A valine lay exposed among charged neighbours on a helix of the target, the adenylyltransferase SoFic-like C-terminal domain-containing protein from Alphaproteobacteria. A 126-residue nanobody was modelled against this helix and another near the C terminus. Nothing here was measured by experiment: structures and binding effects alike were computed.

Target sequence: MNAGEASVATEARGVAQTAKDTLALIEGMRVLMADYKQRIRADHPKGYSQDLLNELFRHPYTRIKYVEQELGVSRPTATKYLDTLAAAGFLDKQRIGRNNYYMNQRLVALFVDGAA

Starting nanobody: EVQLVESGGGVVQPGGSLRLSCAASGFSFRFHIMYWYRQAAGIERELIASILSEKFPYYVKSVKGRFTISRDNSENTMYLQMNSLRAEDTGLYYCAKIRLDDGDYDYDNLDYLDYWGQGTLVTVSS

In silico complex, binder last:
Amino acid sequence: MNAGEASVATEARGVAQTAKDTLALIEGMRVLMADYKQRIRADHPKGYSQDLLNELFRHPYTRIKYVEQELGVSRPTATKYLDTLAAAGFLDKQRIGRNNYYMNQRLVALFVDGAA
Amino acid sequence: EVQLVESGGGVVQPGGSLRLSCAASGFSFRFHIMYWYRQAAGIERELIASILSEKFPYYVKSVKGRFTISRDNSENTMYLQMNSLRAEDTGLYYCAKIRLDDGDYDYDNLDYLDYWGQGTLVTVSS
Repeated sequence: MNAGEASVATEARGVAQTAKDTLALIEGMRVLMADYKQRIRADHPKGYSQDLLNELFRHPYTRIKYVEQELGVSRPTATKYLDTLAAAGFLDKQRIGRNNYYMNQRLVALFVDGAA
Repeated sequence: EVQLVESGGGVVQPGGSLRLSCAASGFSFRFHIMYWYRQAAGIERELIASILSEKFPYYVKSVKGRFTISRDNSENTMYLQMNSLRAEDTGLYYCAKIRLDDGDYDYDNLDYLDYWGQGTLVTVSS
């Protein structure tokens, strides 16, 4: 796990929750996922799939190679999907070392702001 | 159980400003994306803005740059600051949240249901 991945994991684990808060957070994550589904399907239908949506929410970040693996698509196709979503504001593309990471910063914010 | 109560609407001249409020109860407000919709007479409700947190607002093109959405999780309240109002902004303004059916994990077949407030009327006229 690199420094960016460790930092995101640390913030998520900093969310200390009661059982009620945990259930509410899970509902919030499902609502966020539904929001992404509706907006991506409406605005970017060529790149949308259930597998892509699931990959965006598996961890607070994704990478081109993960999309290749999970969707069974070529590297150029995976790159196009992720760059399109980053340009649309669903993901935040960050270069950490030699690698590009696509952060689902709304999902991160839900963990962080929900802790408050 | 869920209640959303909009307020702050009124009559204003073109170029004027209004600030709308949405008081929410009956759910864990801080974990949910909140939405503003508006409805002009004879037209379906349209999304105008949403907010997960102050770092992640979303605006449709017709209001971007003129409207500012915000929220105060300690008060369970969402706001819409509307500046540079135009006649076409006239309508009934609703706050909303997404409701998902329990046990539905098939994301391609998710039912999307909004809870809505009663609305607050904004009239922009000279």

The valine was target V31. Numbering ran sequentially along each chain, without an antibody scheme. Each design was made from the running best and compared with it, beginning with the starting nanobody.

The first design, H32Q+I33V, changed CDR1, where binder H32 rested against target E27 and V31, and binder I33 against target L32 and D35. The pair probably improved binding, as modelled, and was carried forward. The glutamine hydrogen-bonded to target E27 while still touching V31, and the new valine met target V31 and L32. An amide suits a carboxylate and a small branched side chain suits a nonpolar patch, but neither swap could be credited alone.

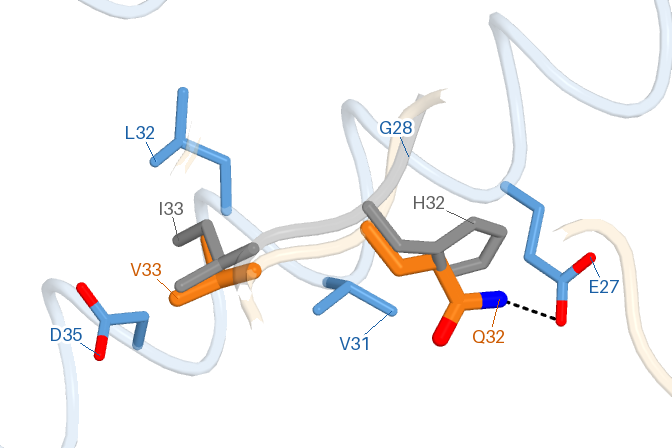
H32Q+I33V, with old side chains in gray, new ones in orange and target E27, V31, L32 and D35 in blue. The close-ups each come from a single predicted structure, whose polar contacts are dashed; the text goes by what most predictions agree on, which may be fewer bonds.

F31M+L100I exchanged a CDR1 ring that covered target A24, L25, L110, D113 and G114, and a CDR3 leucine that lay on target R30 and V31. The predicted binding call was essentially no change, and the running best stood. The methionine reached only target A24, L25 and G114, while the isoleucine kept the leucine's partners. Both positions seemed to tolerate another hydrophobic side chain.

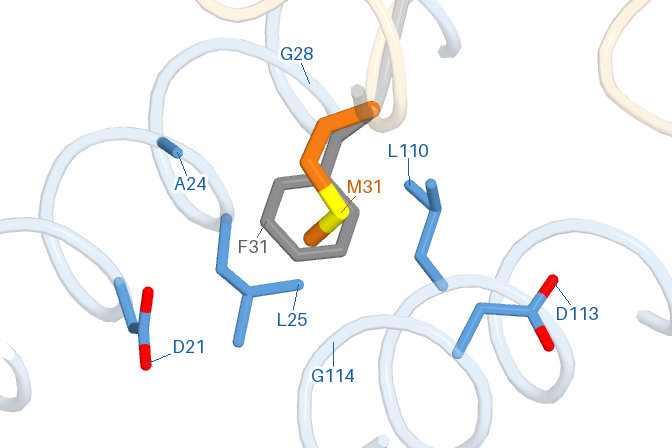
F31M among target A24, L25, L110, D113 and G114.

Y107F removed the hydroxyl from a CDR3 tyrosine that touched target R30 and M33 and made a backbone hydrogen bond with target K37. According to the prediction, the swap made the binder better at holding the target, and it was kept. The phenylalanine had no steady partner in this model, so the contacts did not explain the gain.

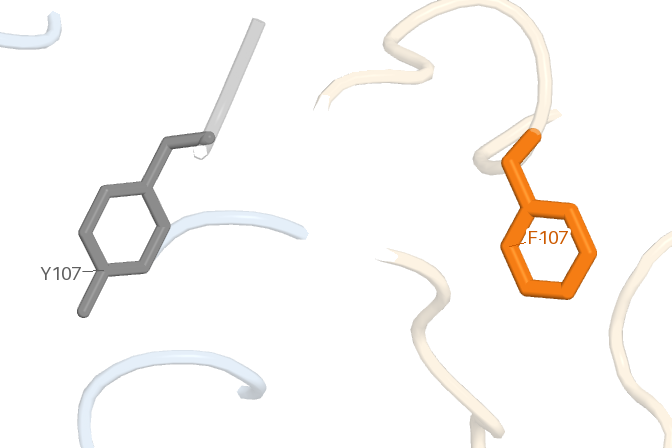
Y107F, with the old binder laid onto the new pose and no target residue near enough to draw.

Q32R+N109L replaced the CDR1 glutamine bonded to target E27 and a CDR3 asparagine with no lasting contact. The variant was expected to lose much of its affinity and was dropped. The nanobody could no longer be placed reliably on the target. Arginine might have been too long for the space despite the nearby acid, or the leucine might have disturbed CDR3.

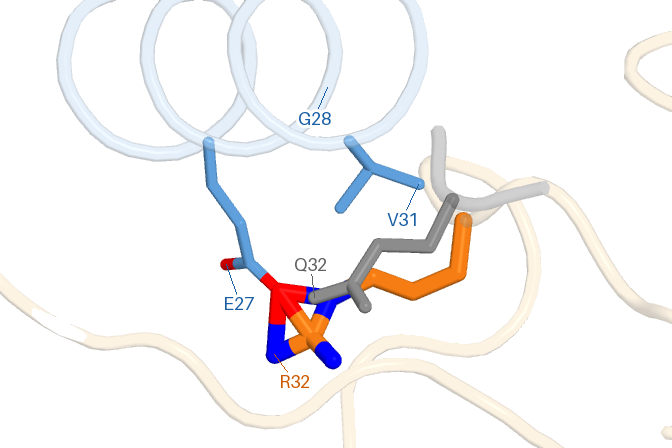
Q32R beside target E27, G28 and V31.

D108E lengthened a CDR3 acid that formed a salt bridge with target K37. The computed verdict was about neutral, so the aspartate stayed. The glutamate held no steady contact, which suggested that this bridge contributed little, as is common for ion pairs exposed to water.

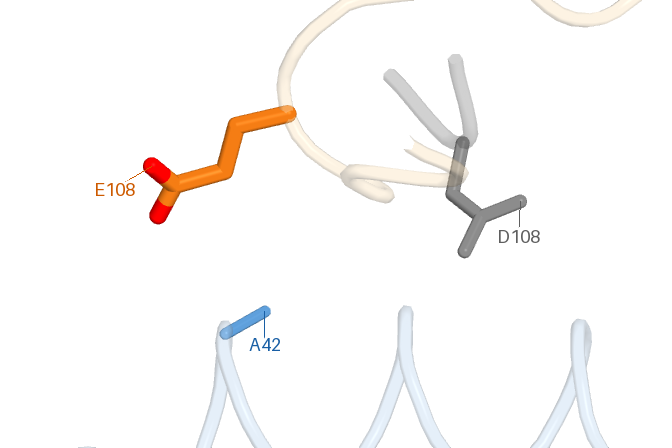
D108E near target A42, with the old binder laid onto the new pose.

V33Y put an aromatic ring in CDR1 where the valine nestled against target V31, L32 and D35. The swap was predicted to impair binding severely and was discarded. No dependable pose emerged. Since isoleucine and valine had both fitted here, the tyrosine was probably too bulky to sit so close to the helix.

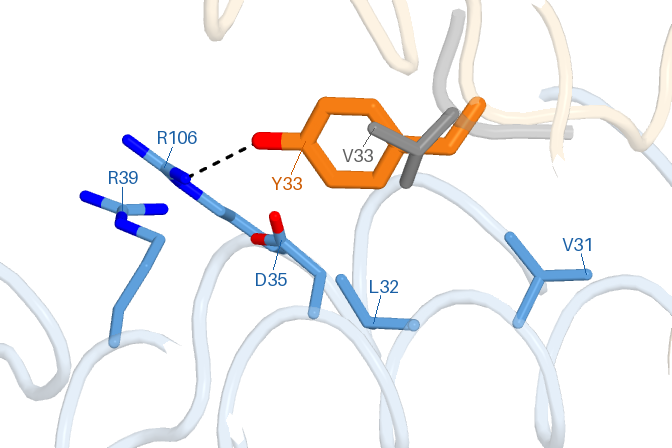
V33Y facing target V31, L32, D35, R39 and R106.

D114Y changed a CDR3 aspartate that had no stable contact with the target. The computed call was a gain in binding, and this design became the running best. Binder Y114 hydrogen-bonded to target Q38, and binder F107 now leaned on that same glutamine. The longer side chain apparently carried a hydroxyl to an amide that the aspartate had not reached.

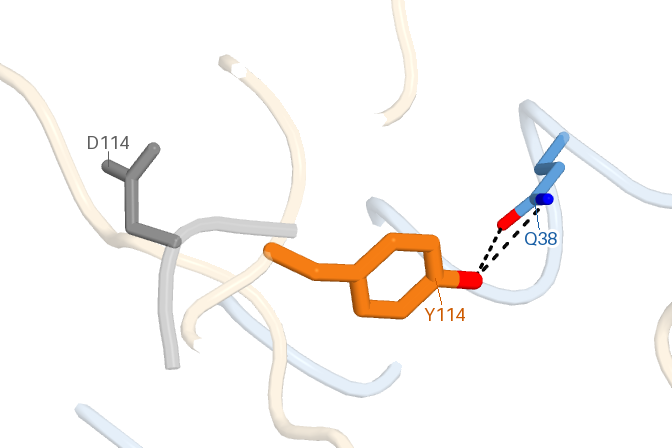
D114Y beside target Q38.

F56Q replaced a CDR2 ring lying across target Q105, R106 and A109 on the C-terminal helix. The variant was expected to suffer a large loss of affinity and was set aside. The glutamine still touched target Q105 and R106, even adding a backbone hydrogen bond with the latter, but it left A109, and binder S28 parted from target A24. The new bond seemed a poor substitute for a broad nonpolar face.

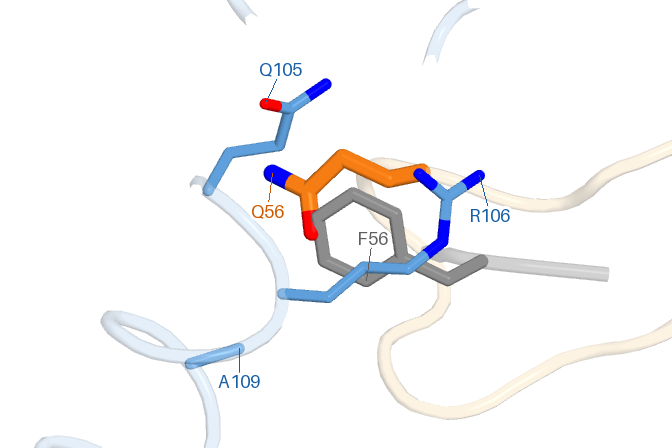
F56Q against target Q105, R106 and A109.

L52G removed the CDR2 side chain that rested on target R106 and L110. The predicted verdict was a heavy loss, and the leucine was retained. The model found no convincing placement for the binder. Glycine probably left a gap in the hydrophobic packing and may also have loosened the loop.

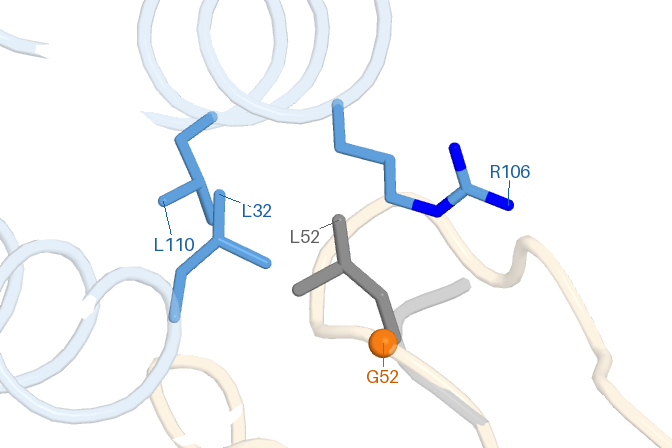
L52G near target L32, R106 and L110, with the variant laid onto the earlier design's pose.

L100E+D101Y altered neighbours in CDR3: the leucine lay against target E27, R30 and V31, and the aspartate grazed target R30. In the model the pair greatly impaired binding, and it was not kept. Binder E100 touched only target E27, setting like charges close together, and binder Y101 found no steady partner. Binder V33 lost target V31 and D35, although binder R30 gained a salt bridge with target D21. Repulsion and lost packing were plausible causes, but the tyrosine's share was unknown.

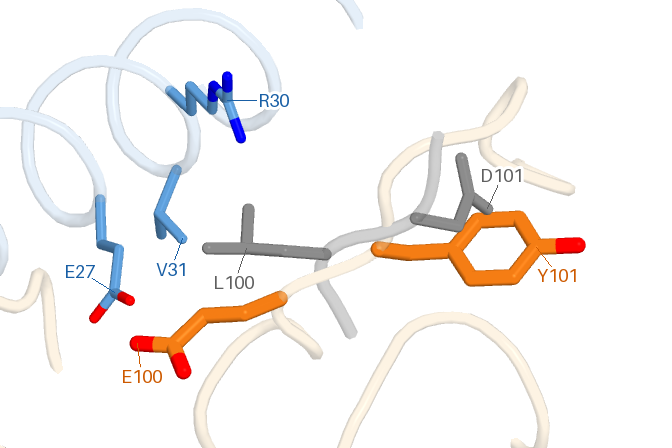
L100E+D101Y beside target E27, R30 and V31.

D104Y changed another CDR3 aspartate that lacked a lasting contact. The modelled binding call was no appreciable change, leaving the running best in place. The tyrosine did not engage the target either, so the position appeared to lie outside the working interface.

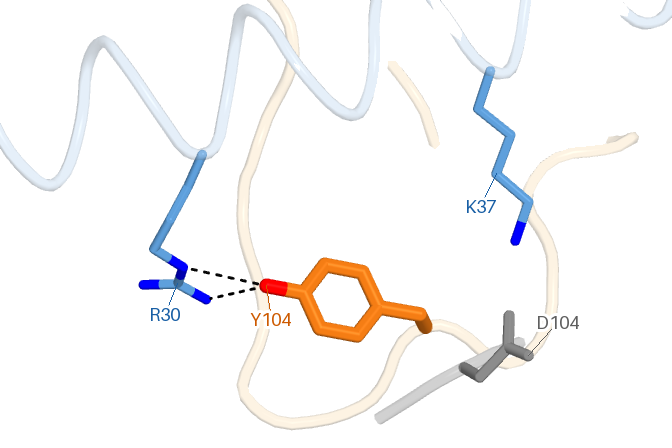
D104Y with target R30 and K37.

F31Q put an amide in place of the CDR1 ring spanning target A24, L25, L110, D113 and G114. According to the prediction, it made the binder worse at holding the target, and it was rejected. The glutamine kept only target A24, and binder R30 lost its hydrogen bond to the backbone of target D113. A polar group probably suited this leucine-lined patch less well than phenylalanine or methionine had.

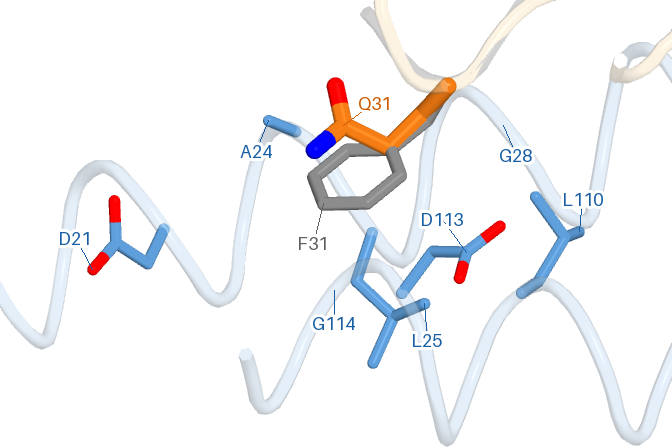
F31Q among target A24, L25, L110, D113 and G114.

F31L+Y105P changed the same ring along with a CDR3 tyrosine that by then had no steady contact. The variant was expected to gain affinity, and both swaps were carried forward. Binder L31 kept all of the ring's partners, while binder P105 made no lasting contact. Leucine may have fitted the patch more comfortably, or proline may have stiffened the loop; the contacts did not settle which mattered.

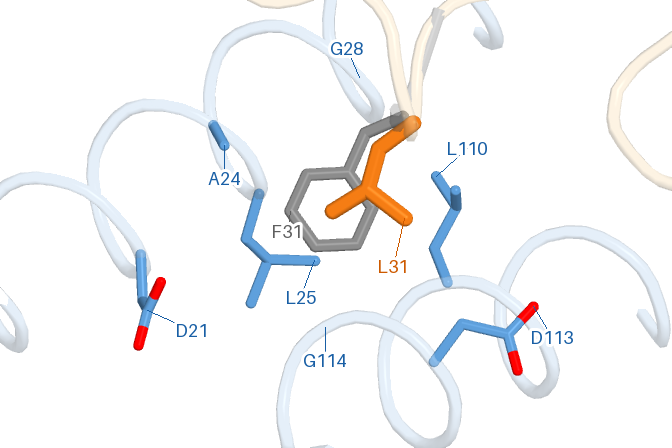
F31L among target A24, L25, L110, D113 and G114.

V33Y+L100E replaced the CDR1 valine on target V31, L32 and D35 and the CDR3 leucine on target E27, R30 and V31. The computed verdict was a large loss, and the running best stood. No trustworthy complex was found. V33Y had done as much alone, so its bulk could have sufficed, and little could be learned about the glutamate.

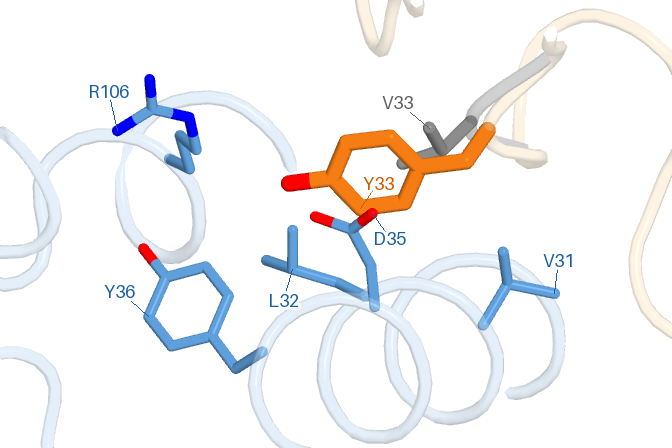
V33Y near target V31, L32 and D35, with the variant laid onto the earlier design's pose.

F56Q+Y114Q exchanged the CDR2 ring on target Q105, R106 and A109 and the CDR3 ring bonded to target Q38. The swaps were predicted to impair binding sharply and were dropped. Binder Q56 made hydrogen bonds with target Q105 and R106 but lost A109. Binder Q114 only brushed target Q38, and binder Y37 lost its bond to that residue. New contacts elsewhere, including a salt bridge from binder D102 to target R30, apparently did not compensate. F56Q alone had already fared very poorly, so the cost of Y114Q remained uncertain.

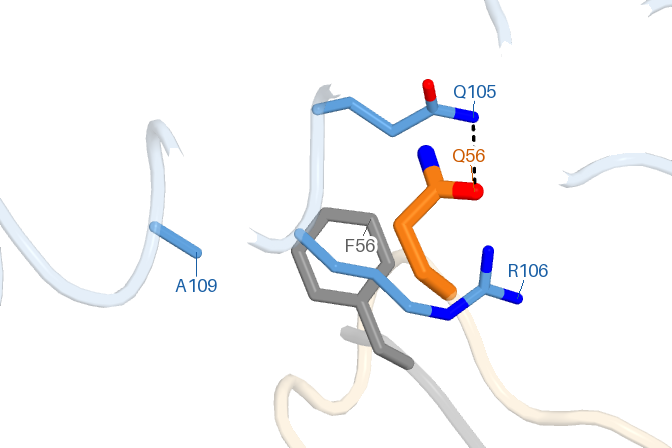
F56Q alongside target Q105, R106 and A109.

L52Y enlarged the CDR2 leucine that lay on target R106 and L110. The predicted binding call was a large loss, so the leucine stayed. The tyrosine touched target L32 and R106 but not L110, and binder L31 and L100 slipped off target L25 and E27 respectively, though binder Q32 regained its bond to E27. Taken with the glycine result, this suggested a space suited to a medium-sized hydrophobic side chain.

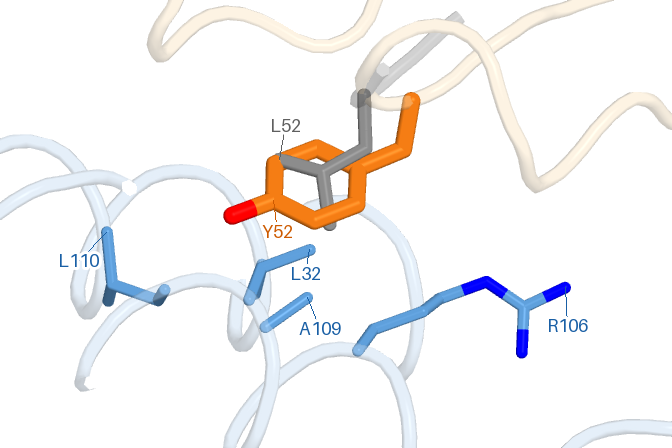
L52Y among target L32, R106, A109 and L110.

D101N neutralised a CDR3 aspartate whose backbone hydrogen-bonded to target R30. According to the prediction, the binder was scarcely better or worse at holding the target, and the swap was not adopted. The asparagine kept the bond, presumably because a main-chain interaction needed no side-chain charge.

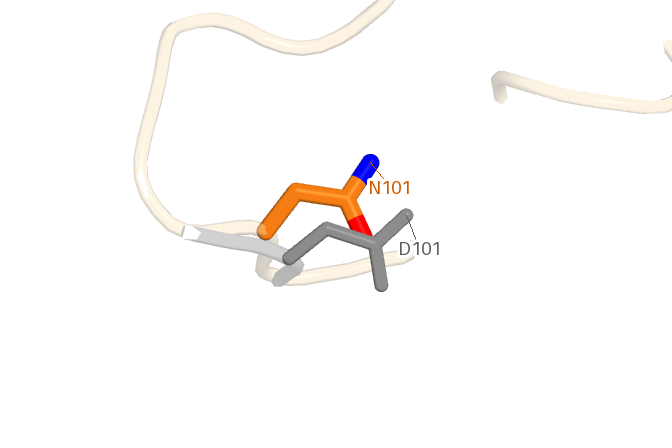
D101N, with no target residue near enough to draw.

The best design overall combined H32Q+I33V, Y107F, D114Y and F31L+Y105P. It was predicted to bind far better than the starting nanobody, and its interface was modelled with confidence.

Final nanobody: EVQLVESGGGVVQPGGSLRLSCAASGFSFRLQVMYWYRQAAGIERELIASILSEKFPYYVKSVKGRFTISRDNSENTMYLQMNSLRAEDTGLYYCAKIRLDDGDPDFDNLDYLYYWGQGTLVTVSS

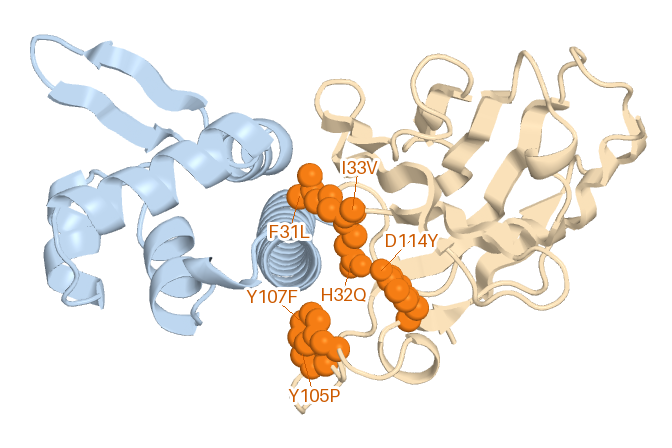
The whole final complex, with the target in pale blue, the binder in pale orange and the side chains that differed from the start as orange spheres.

The predictions favored a binder with hydrophobic side chains matched in size to the target's helices. At binder position 31 that meant a nonpolar residue such as leucine over target A24, L25 and L110. Position 33 called for a small branched residue on target V31 and L32, position 52 for leucine on target R106 and L110, and position 56 for phenylalanine reaching target A109. Leucine or isoleucine at binder position 100 covered target V31 alongside binder I98.

Polar contacts surrounded this core in the favored model. Binder Y114 and framework Y37 bonded to target Q38, binder Y35 bonded to target D35, and binder R30 and D108 formed salt bridges with target D21 and R41 respectively. Of these, only the tyrosine at 114 was supported by a single swap. Phenylalanine was preferred at binder position 107 for unclear reasons, while positions 101, 104 and 108 tolerated the single swaps tried. The predictions argued against a bulky ring at binder positions 33 or 52, against emptying 52, and against glutamine at 31 or 56. With less certainty, because these came only in pairs, they also disfavored arginine at binder position 32 and an acid at 100, beside target E27.